Designing an antibody against an Actinomadura sulfotransferase family protein

The target is a sulfotransferase family protein from Actinomadura, and the sequence used may be just one domain of it. The site combines strands, part of a helix and nearby loops. The binder is an antibody Fv with a heavy and a light chain.

Target sequence: MNGLARSGTSTLIKRLLNGLQADFPGWSIARECSGRWVAKRCGWGALYGQSAAELRNRLDRFTGSEDAR

Starting design: VH: QVQLQQSGPELEKPGASVKISCKASGYTSTRAAYNWVKQSHGKSLEWIGLITSSGAFTSYNQKFRGKATLTVDKSSSTAYMDLLSLTSEDSAVYFCARKDRKDDEGEYWGSGTPVTVSS VL: DIELTQSPAIMSASPGEKVTMTCSASSSVEHVHWYQQKSGTSPKRWIYDTSKLASGVPGRFSGSGSGNSYSLTISSVEAEDDATYYCQQADQFPFTFGSGTKVEIK

Predicted complex (target, then binder):
């Protein structure tokens, strides 16, 4: 079991998490054991996605920073 | 301070629709969200949904999907809730509450809009 | 949906008494928030993030708890505390409120 998850997939997931966390610093970003991506912010609920891209899209729409212009 | 002015009381017949407004004034930003809450006469609070002040994100309580529609007008800092196909069970006071995403402490409530649906 | 159960539904207290009310969540949450509502008015956020007092809230109020069990305490009630107190979770959509604890001051 241990060796199976140590490939480029684990490195890619870590990079995607770090990117999301850097772009949305007020949110706690994680990938659940189920493979579901989650962003939580106290008092603002939780956002979910089946992929990092889907979660990012929801975070972008929720935060609205680019559209607020 | 942010102030929320809600539209006045509504008296409607079953089957009608109503549009409730919630205008924010004072120092406001586009980084906020409006929550809508129903309080039936003398009863607990029910969360209807949330819309961001940009209008780009909504989340509805499934109980109110098809009943309530949330919109915003960014230029006037006004949030709206449309209630469709009214029944007597929709008779309640409807509150809007605005919270800024960068101000964990600040949350402002309107005074409520009573809606009465008569038979 | 996360159901919040408040207890007691109604309580009476004399000025100076300590009162405690509880909020139980059907699933674990990180925080519970409390609102005060006086008759004929809108709710006001009273305690947020379990234990932080909103601006203008008297120091006799406190909140505590974790997981499934939370409480609001008034160390020495005053007449102005006559109100209904609602707990709320905002960890997951839909946000949900408890049914309220009505505090009547004699």
């Amino acid at each position: 079991m241990n060796g199976l998850a140590r490939s480029g997939t684990s490195t890619l997931i870590k990079r995607l998490l770090n990117g999301l966390q850097a772009d949305f610093p007020g949110w706690s970003i994680a990938r659940e054991c189920s493979g579901r991506w989650v962003a939580k912010r106290c008092g603002w609920g939780a956002l979910y996605g089946q992929s990092a891209a889907e979660l990012r899209n929801r975070l972008d729409r929720f935060t609205g920073s680019e559209d607020a212009r | 301070q942010v102030q929320l002015q809600q539209s006045g009381p509504e008296l409607e017949k079953p089957g009608a629709s109503v549009k409730i407004s919630c205008k924010a004034s004072g120092y406001t930003s586009t980084r906020a969200a409006y929550n809508w809450v129903k309080q039936s006469h003398g009863k607990s609070l029910e969360w209807i949904g949330l819309i961001t002040s940009s209008g780009a994100f909504t989340s509805y309580n499934q109980k109110f999907r098809g009943k309530a529609t949330l919109t915003v007008d960014k230029s006037s800092s006004t949030a709206y809730m449309d209630l469709l196909s009214l029944t007597s069970e929709d008779s309640a006071v409807y509150f809007c509450a605005r919270k800024d995403r960068k101000d964990d402490e600040g949350e402002y409530w309107g005074s409520g809009t009573p809606v009465t649906v008569s038979s | 949906d996360i159901e919040l159960t408040q207890s007691p539904a109604i309580m009476s207290a004399s000025p100076g008494e300590k009162v405690t009310m509880t909020c139980s969540a059907s699933s674990s949450v990180e925080h519970v928030h409390w609102y005060q509502q006086k008759s004929g008015t809108s709710p006001k956020r009273w305690i947020y993030d379990t234990s932080k007092l909103a601006s203008g809230v008297p120091g006799r109020f406190s909140g505590s708890g974790s997981g499934n069990s939370y409480s609001l305490t008034i160390s020495s009630v005053e007449a102005e505390d006559d109100a209904t107190y609602y707990c709320q979770q905002a960890d997951q959509f839909p946000f949900t409120f408890g049914s309220g604890t009505k505090v009547e001051i004699k």

Numbering runs sequentially along each chain, not by an antibody scheme. All structures and binding effects here are computed predictions, not laboratory results. Each mutant is made from the best design so far and compared with it.

Q: What happens with asparagine in place of heavy Arg31 and glutamate in place of light Gln92?

A: The pair is predicted to be beneficial and is kept. Heavy Arg31 has no stable contact, whereas asparagine hydrogen bonds to target Asp67. Light Gln92 only grazes target Gly45 and Ala46, while glutamate hydrogen bonds to target Tyr48. Heavy Lys102 also gains a salt bridge with Asp67. Either mutation could account for the gain.

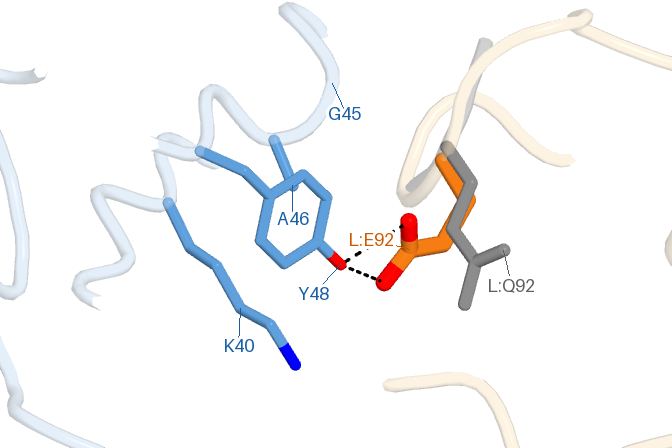
Glutamate (orange) in place of light Gln92 (gray), with target Lys40, Gly45, Ala46 and Tyr48 (blue). Only one of the repeated predictions is pictured each time, with dashes for its possible hydrogen bonds; only those that persist from model to model count as bonds in the text.

Q: What about valine in place of heavy Thr30 and Thr52, glutamine in place of heavy Phe57, and glycine in place of light Phe95?

A: This mutant is far less likely to bind, by the model, which cannot place it reliably. Heavy Phe57 normally rests against target Leu47, Arg61 and Phe62, and light Phe95 against target Trp44 and Gly45. Losing both rings plausibly strips away nonpolar contact, though the valines may contribute, especially as heavy Thr52 adjoins Phe62.

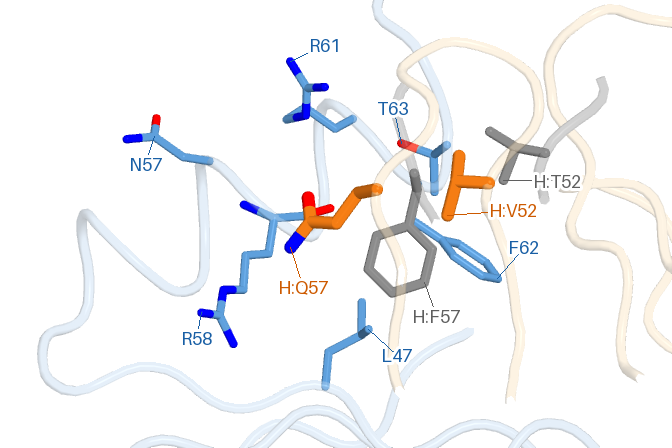
Glutamine in place of heavy Phe57 and valine in place of heavy Thr52, with target Leu47, Arg61 and Phe62.

Q: How does glutamate in place of heavy Arg101 fare?

A: It is predicted to be beneficial and carries forward. Arginine at this CDR-H3 position lies against target Trp44 and Thr63, but brings its positive charge close to target Arg41. Glutamate forms a salt bridge with Arg41 and still meets Trp44. Turning repulsion into attraction apparently outweighs the loss of the bonds from heavy Asn31 and Lys102 to target Asp67.

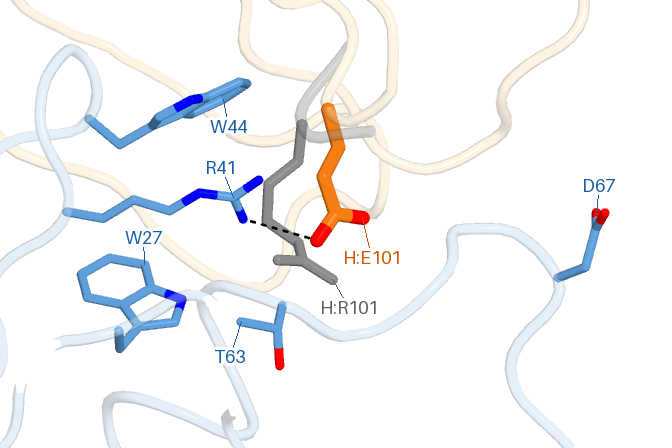
Glutamate in place of heavy Arg101, with target Arg41, Trp44, Thr63 and Asp67.

Q: What follows from tryptophan in place of heavy Tyr27, valine in place of heavy Thr30, arginine in place of heavy Asn31, and leucine in place of light Phe93?

A: The set is predicted to be strongly deleterious, and its position on the target is uncertain. Beforehand, heavy Tyr27 brushes target Glu66, heavy Thr30 shares a backbone hydrogen bond with Glu66, and heavy Asn31 bonds to the backbone of target Ser65. Light Phe93 covers target Gly45 and Phe62. Both regions change together, so no single mutation takes the blame.

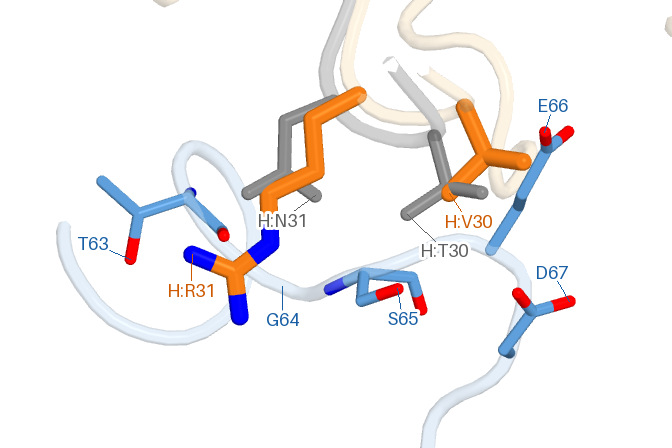
Arginine in place of heavy Asn31 and valine in place of heavy Thr30, overlaid on the earlier pose, with target Ser65, Glu66 and Asp67.

Q: What about asparagine in place of heavy Thr30 and leucine in place of heavy Phe57?

A: By the model, binding becomes much less likely, and no dependable arrangement emerges. Leucine is nonpolar but may not span target Leu47, Arg61 and Phe62 as the ring does. Asparagine could also disturb the fit against target Glu66 and Asp67.

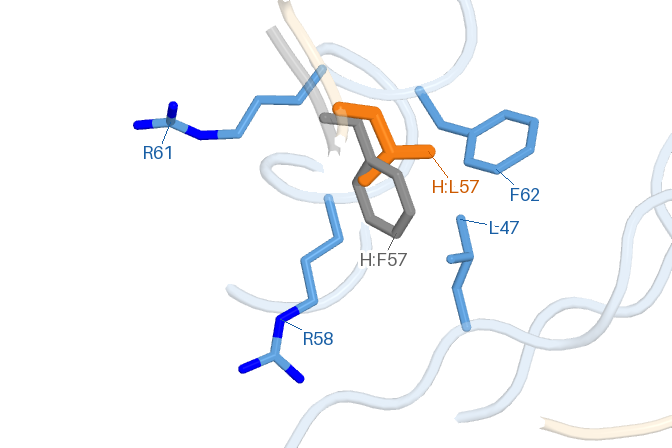
Leucine in place of heavy Phe57, overlaid on the earlier pose, with target Leu47, Arg61 and Phe62.

Q: How do serine in place of heavy Ala56 and phenylalanine in place of heavy Glu101 fare?

A: Together they are predicted to be beneficial, giving a new best design so far. Serine keeps alanine's contact with target Arg61 and adds a hydrogen bond to its backbone. Phenylalanine gives up the salt bridge but lies against target Trp44, Phe62 and Ala68, while its backbone bonds to target Arg41. Light Ala90 loses a backbone bond with target Gly43. Broader nonpolar contact may compensate, although serine's share is unknown.

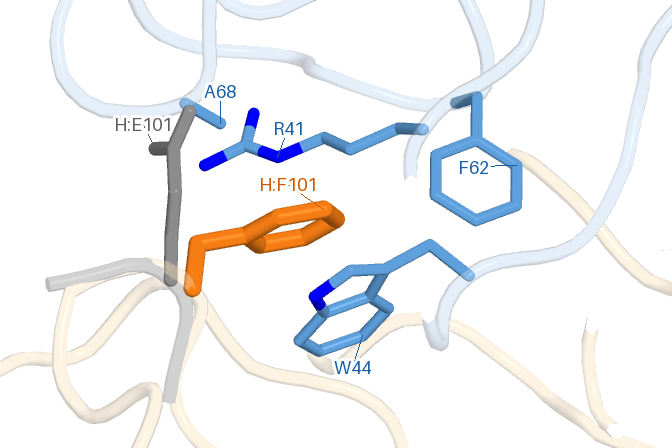
Phenylalanine in place of heavy Glu101, with target Arg41, Trp44, Phe62 and Ala68.

Q: What happens with arginine in place of heavy Ser56 and Lys102, asparagine in place of light Asp91, and glutamine in place of light Glu92?

A: The combination is predicted to be deleterious. Heavy Arg56 loses serine's bond to target Arg61, and heavy Arg102 finds no lasting partner. Light 91 loses its backbone bond with target Ala46, and light 92 its bond to target Tyr48. New contacts from heavy Thr30 and Lys74 to target Glu66 seem too little to offset these losses.

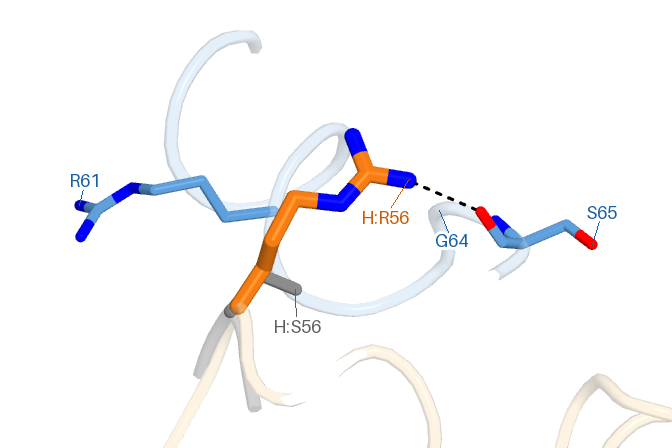
Arginine in place of heavy Ser56, with target Arg61, Gly64 and Ser65.

Q: What about arginine in place of heavy Phe101 and alanine in place of heavy Gly106?

A: The model makes this mutant less likely to bind, despite a new salt bridge between light Glu92 and target Lys40. Arginine still reaches target Trp44 and Phe62, but loses Ala68 and restores the like charge beside target Arg41. That repulsion is the likelier cause, since heavy 106 makes no stable target contact in either form.

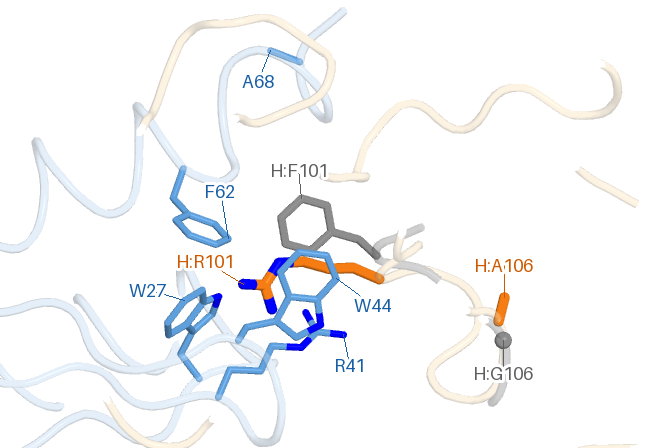
Arginine in place of heavy Phe101 and alanine in place of heavy Gly106, with target Arg41, Trp44 and Phe62.

Q: How does threonine in place of heavy Phe101 fare?

A: This mutation alone is predicted to be strongly deleterious, leaving no trustworthy complex. Threonine is short and branches near the backbone, so it probably cannot cover target Trp44 as phenylalanine and the longer arginine and glutamate do.

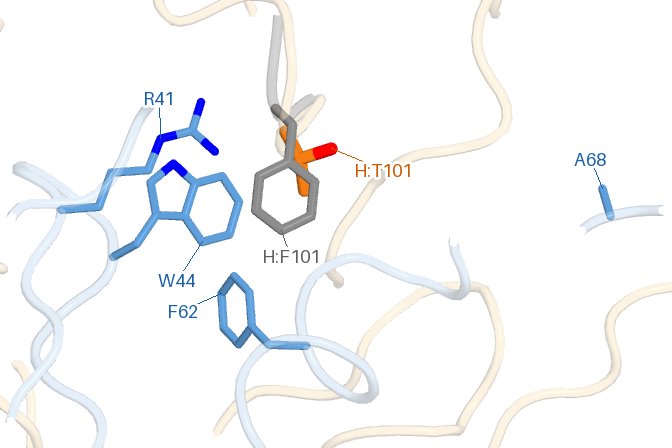
Threonine in place of heavy Phe101, with target Arg41, Trp44, Phe62 and Ala68.

Q: What follows from arginine in place of heavy Leu50 and leucine in place of heavy Phe101?

A: Binding is far less likely, by the model, which settles on no clear placement. Heavy Leu50 skims target Phe62, so arginine would put a charge beside a nonpolar surface. Leucine at 101 may also cover target Trp44 less well, but the two effects cannot be separated.

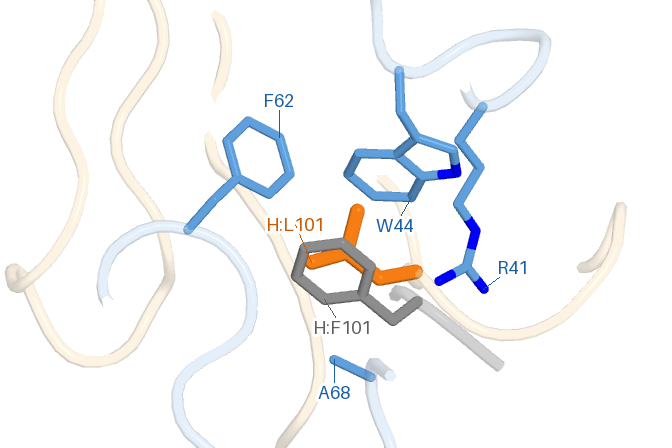
Leucine in place of heavy Phe101, overlaid on the earlier pose, with target Arg41, Trp44, Phe62 and Ala68.

Q: What about phenylalanine in place of heavy Thr52 and tyrosine in place of heavy Lys102?

A: The predicted effect is strongly deleterious, with the docking left in doubt. Heavy Thr52 already sits against target Phe62, where a ring may not fit. Heavy Lys102 only brushes target Asp67, which says little about tyrosine's effect.

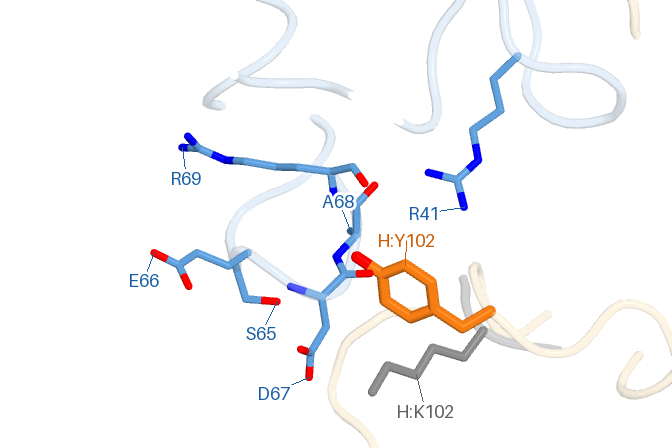
Tyrosine in place of heavy Lys102, overlaid on the earlier pose, with target Glu66, Asp67 and Ala68.

Q: What happens with threonine in place of light Phe93?

A: The mutant is much less likely to bind, by the model. The CDR-L3 ring lies against target Gly45 and Phe62, whereas threonine holds no stable contact. The binder shifts, gaining a salt bridge from light Glu30 to target Lys40 but losing contacts from heavy Ser56, light His31 and light Ala90. The ring seems to help seat the whole antibody.

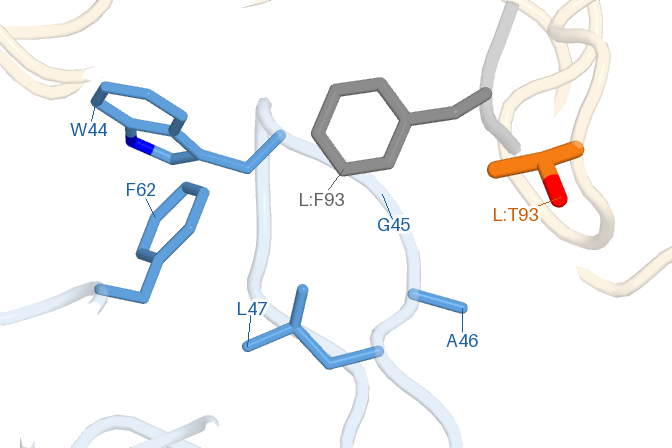
Threonine in place of light Phe93, with target Gly45, Ala46 and Phe62.

Q: How do alanine in place of heavy Ser56, glutamate in place of heavy Asp100, methionine in place of heavy Phe101, and aspartate in place of heavy Lys102 fare?

A: The set is predicted to be beneficial and is kept. Methionine retains the backbone bond to target Arg41 and lies against Arg41, Trp44 and Phe62, perhaps helped by its flexibility. Heavy Thr30 and Lys74 gain contact with target Glu66. Alanine still meets target Arg61, without serine's bond. Heavy 100 still only grazes Trp44, and heavy Asp102 has no stable contact. No mutation can be credited alone.

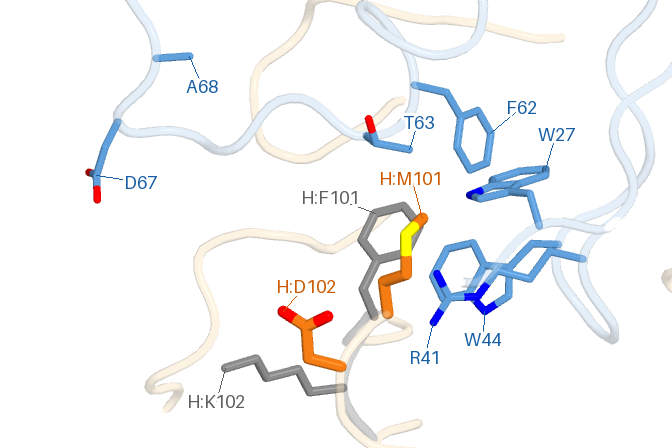
Methionine in place of heavy Phe101 and aspartate in place of heavy Lys102, with target Arg41, Trp44, Phe62 and Asp67.

Q: What about glutamine in place of light Phe93?

A: It is predicted to be strongly deleterious. Glutamine loses the contact with target Gly45, and neighbouring light Asp91 and Glu92 lose their bonds to target Ala46 and Tyr48. Glycine's lack of a side chain leaves a flat surface, which probably suits a ring better than a flexible amide.

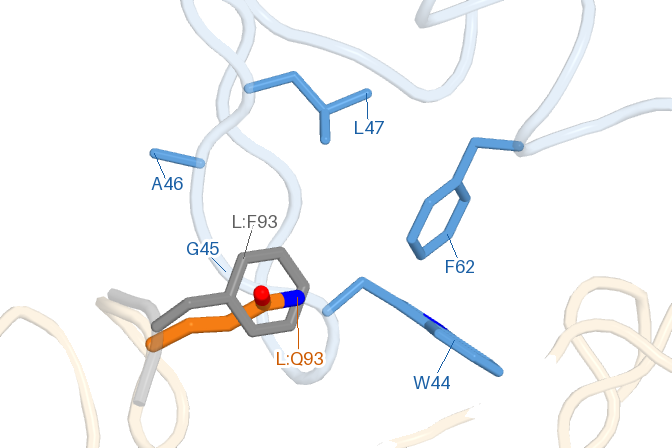
Glutamine in place of light Phe93, with target Gly45, Ala46 and Phe62.

Q: What follows from asparagine in place of heavy Thr30 and leucine in place of light Phe93?

A: This mutant is less likely to bind, by the model. Asparagine loses threonine's backbone bond and close fit with target Glu66. Leucine leaves target Gly45 and only skims Ala46. Nonpolar character alone may be insufficient at light 93, though either mutation could drive the decline.

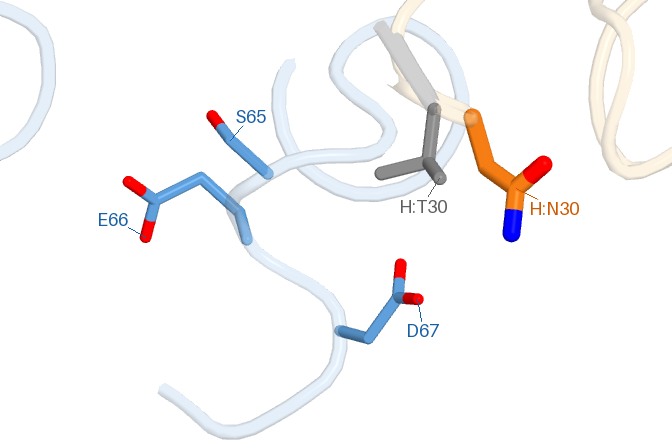
Asparagine in place of heavy Thr30, with target Ser65, Glu66 and Asp67.

Q: How do tyrosine in place of heavy Ala33 and serine in place of heavy Thr52 fare?

A: They are predicted to be strongly deleterious, and no reliable binding geometry results. Heavy Ala33 sits directly against target Trp44, so tyrosine probably crowds it. Serine lacks threonine's methyl group and may also weaken the contact with target Phe62.

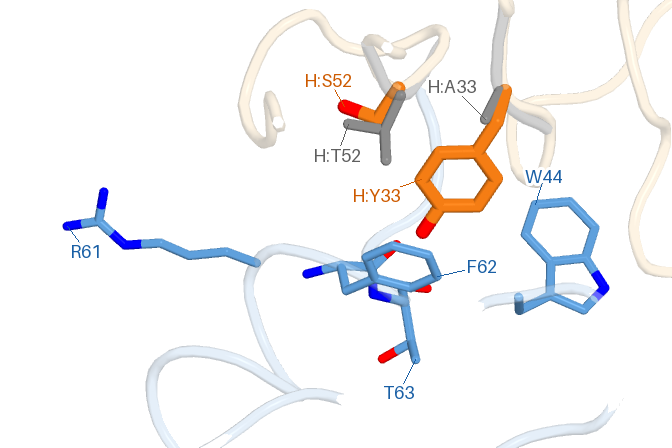
Tyrosine in place of heavy Ala33 and serine in place of heavy Thr52, overlaid on the earlier pose, with target Trp44 and Phe62.

Q: What happens with phenylalanine in place of heavy Glu100 and asparagine in place of light Asp91?

A: By the model, the mutant is far less likely to bind. Phenylalanine, like glutamate, only grazes target Trp44. Light Asn91 again lacks the backbone bond with target Ala46, and the bonds from light Glu92 to target Tyr48 and heavy Thr30 to target Glu66 disappear. Aspartate may help shape the light loop, but it is never changed alone.

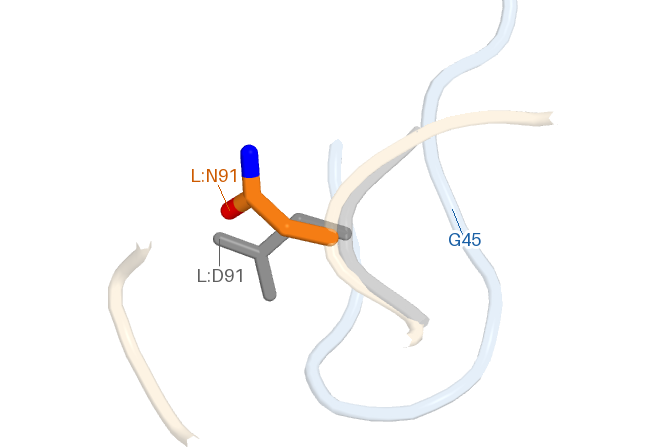
Asparagine in place of light Asp91, with target Gly45.

The best design overall carries heavy Asn31, Glu100, Met101 and Asp102 and light Glu92, with heavy 56 back to alanine. By the model, it is far more likely to bind than the starting design, and its interface is predicted with confidence.

Final design: VH: QVQLQQSGPELEKPGASVKISCKASGYTSTNAAYNWVKQSHGKSLEWIGLITSSGAFTSYNQKFRGKATLTVDKSSSTAYMDLLSLTSEDSAVYFCARKEMDDDEGEYWGSGTPVTVSS VL: DIELTQSPAIMSASPGEKVTMTCSASSSVEHVHWYQQKSGTSPKRWIYDTSKLASGVPGRFSGSGSGNSYSLTISSVEAEDDATYYCQQADEFPFTFGSGTKVEIK

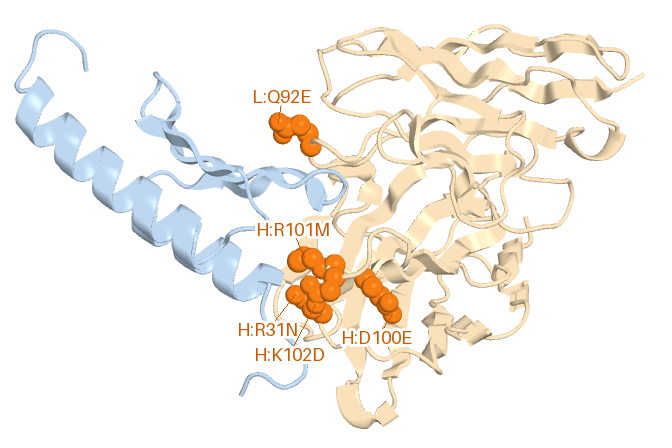
The whole final complex, with the target pale blue, the binder pale orange and side chains that differ from the start as orange spheres.

The predictions favor close cover of target Trp44, Gly45 and Phe62. Heavy 101 does best with a long, uncharged side chain such as methionine or phenylalanine, and light 93 with phenylalanine. The best design also keeps rings at heavy 57 and light 95 and small residues at heavy 33 and 52, although these are only changed in combinations.

Around that core, the predictions favor light Asp91 and Glu92 bonding to target Ala46 and Tyr48, and heavy Thr30 against target Glu66, which also forms a salt bridge with heavy Arg98. They disfavor positive charge beside target Arg41, threonine at heavy 101, polar replacements for light Phe93 and, less certainly, added bulk at heavy 33 or 52.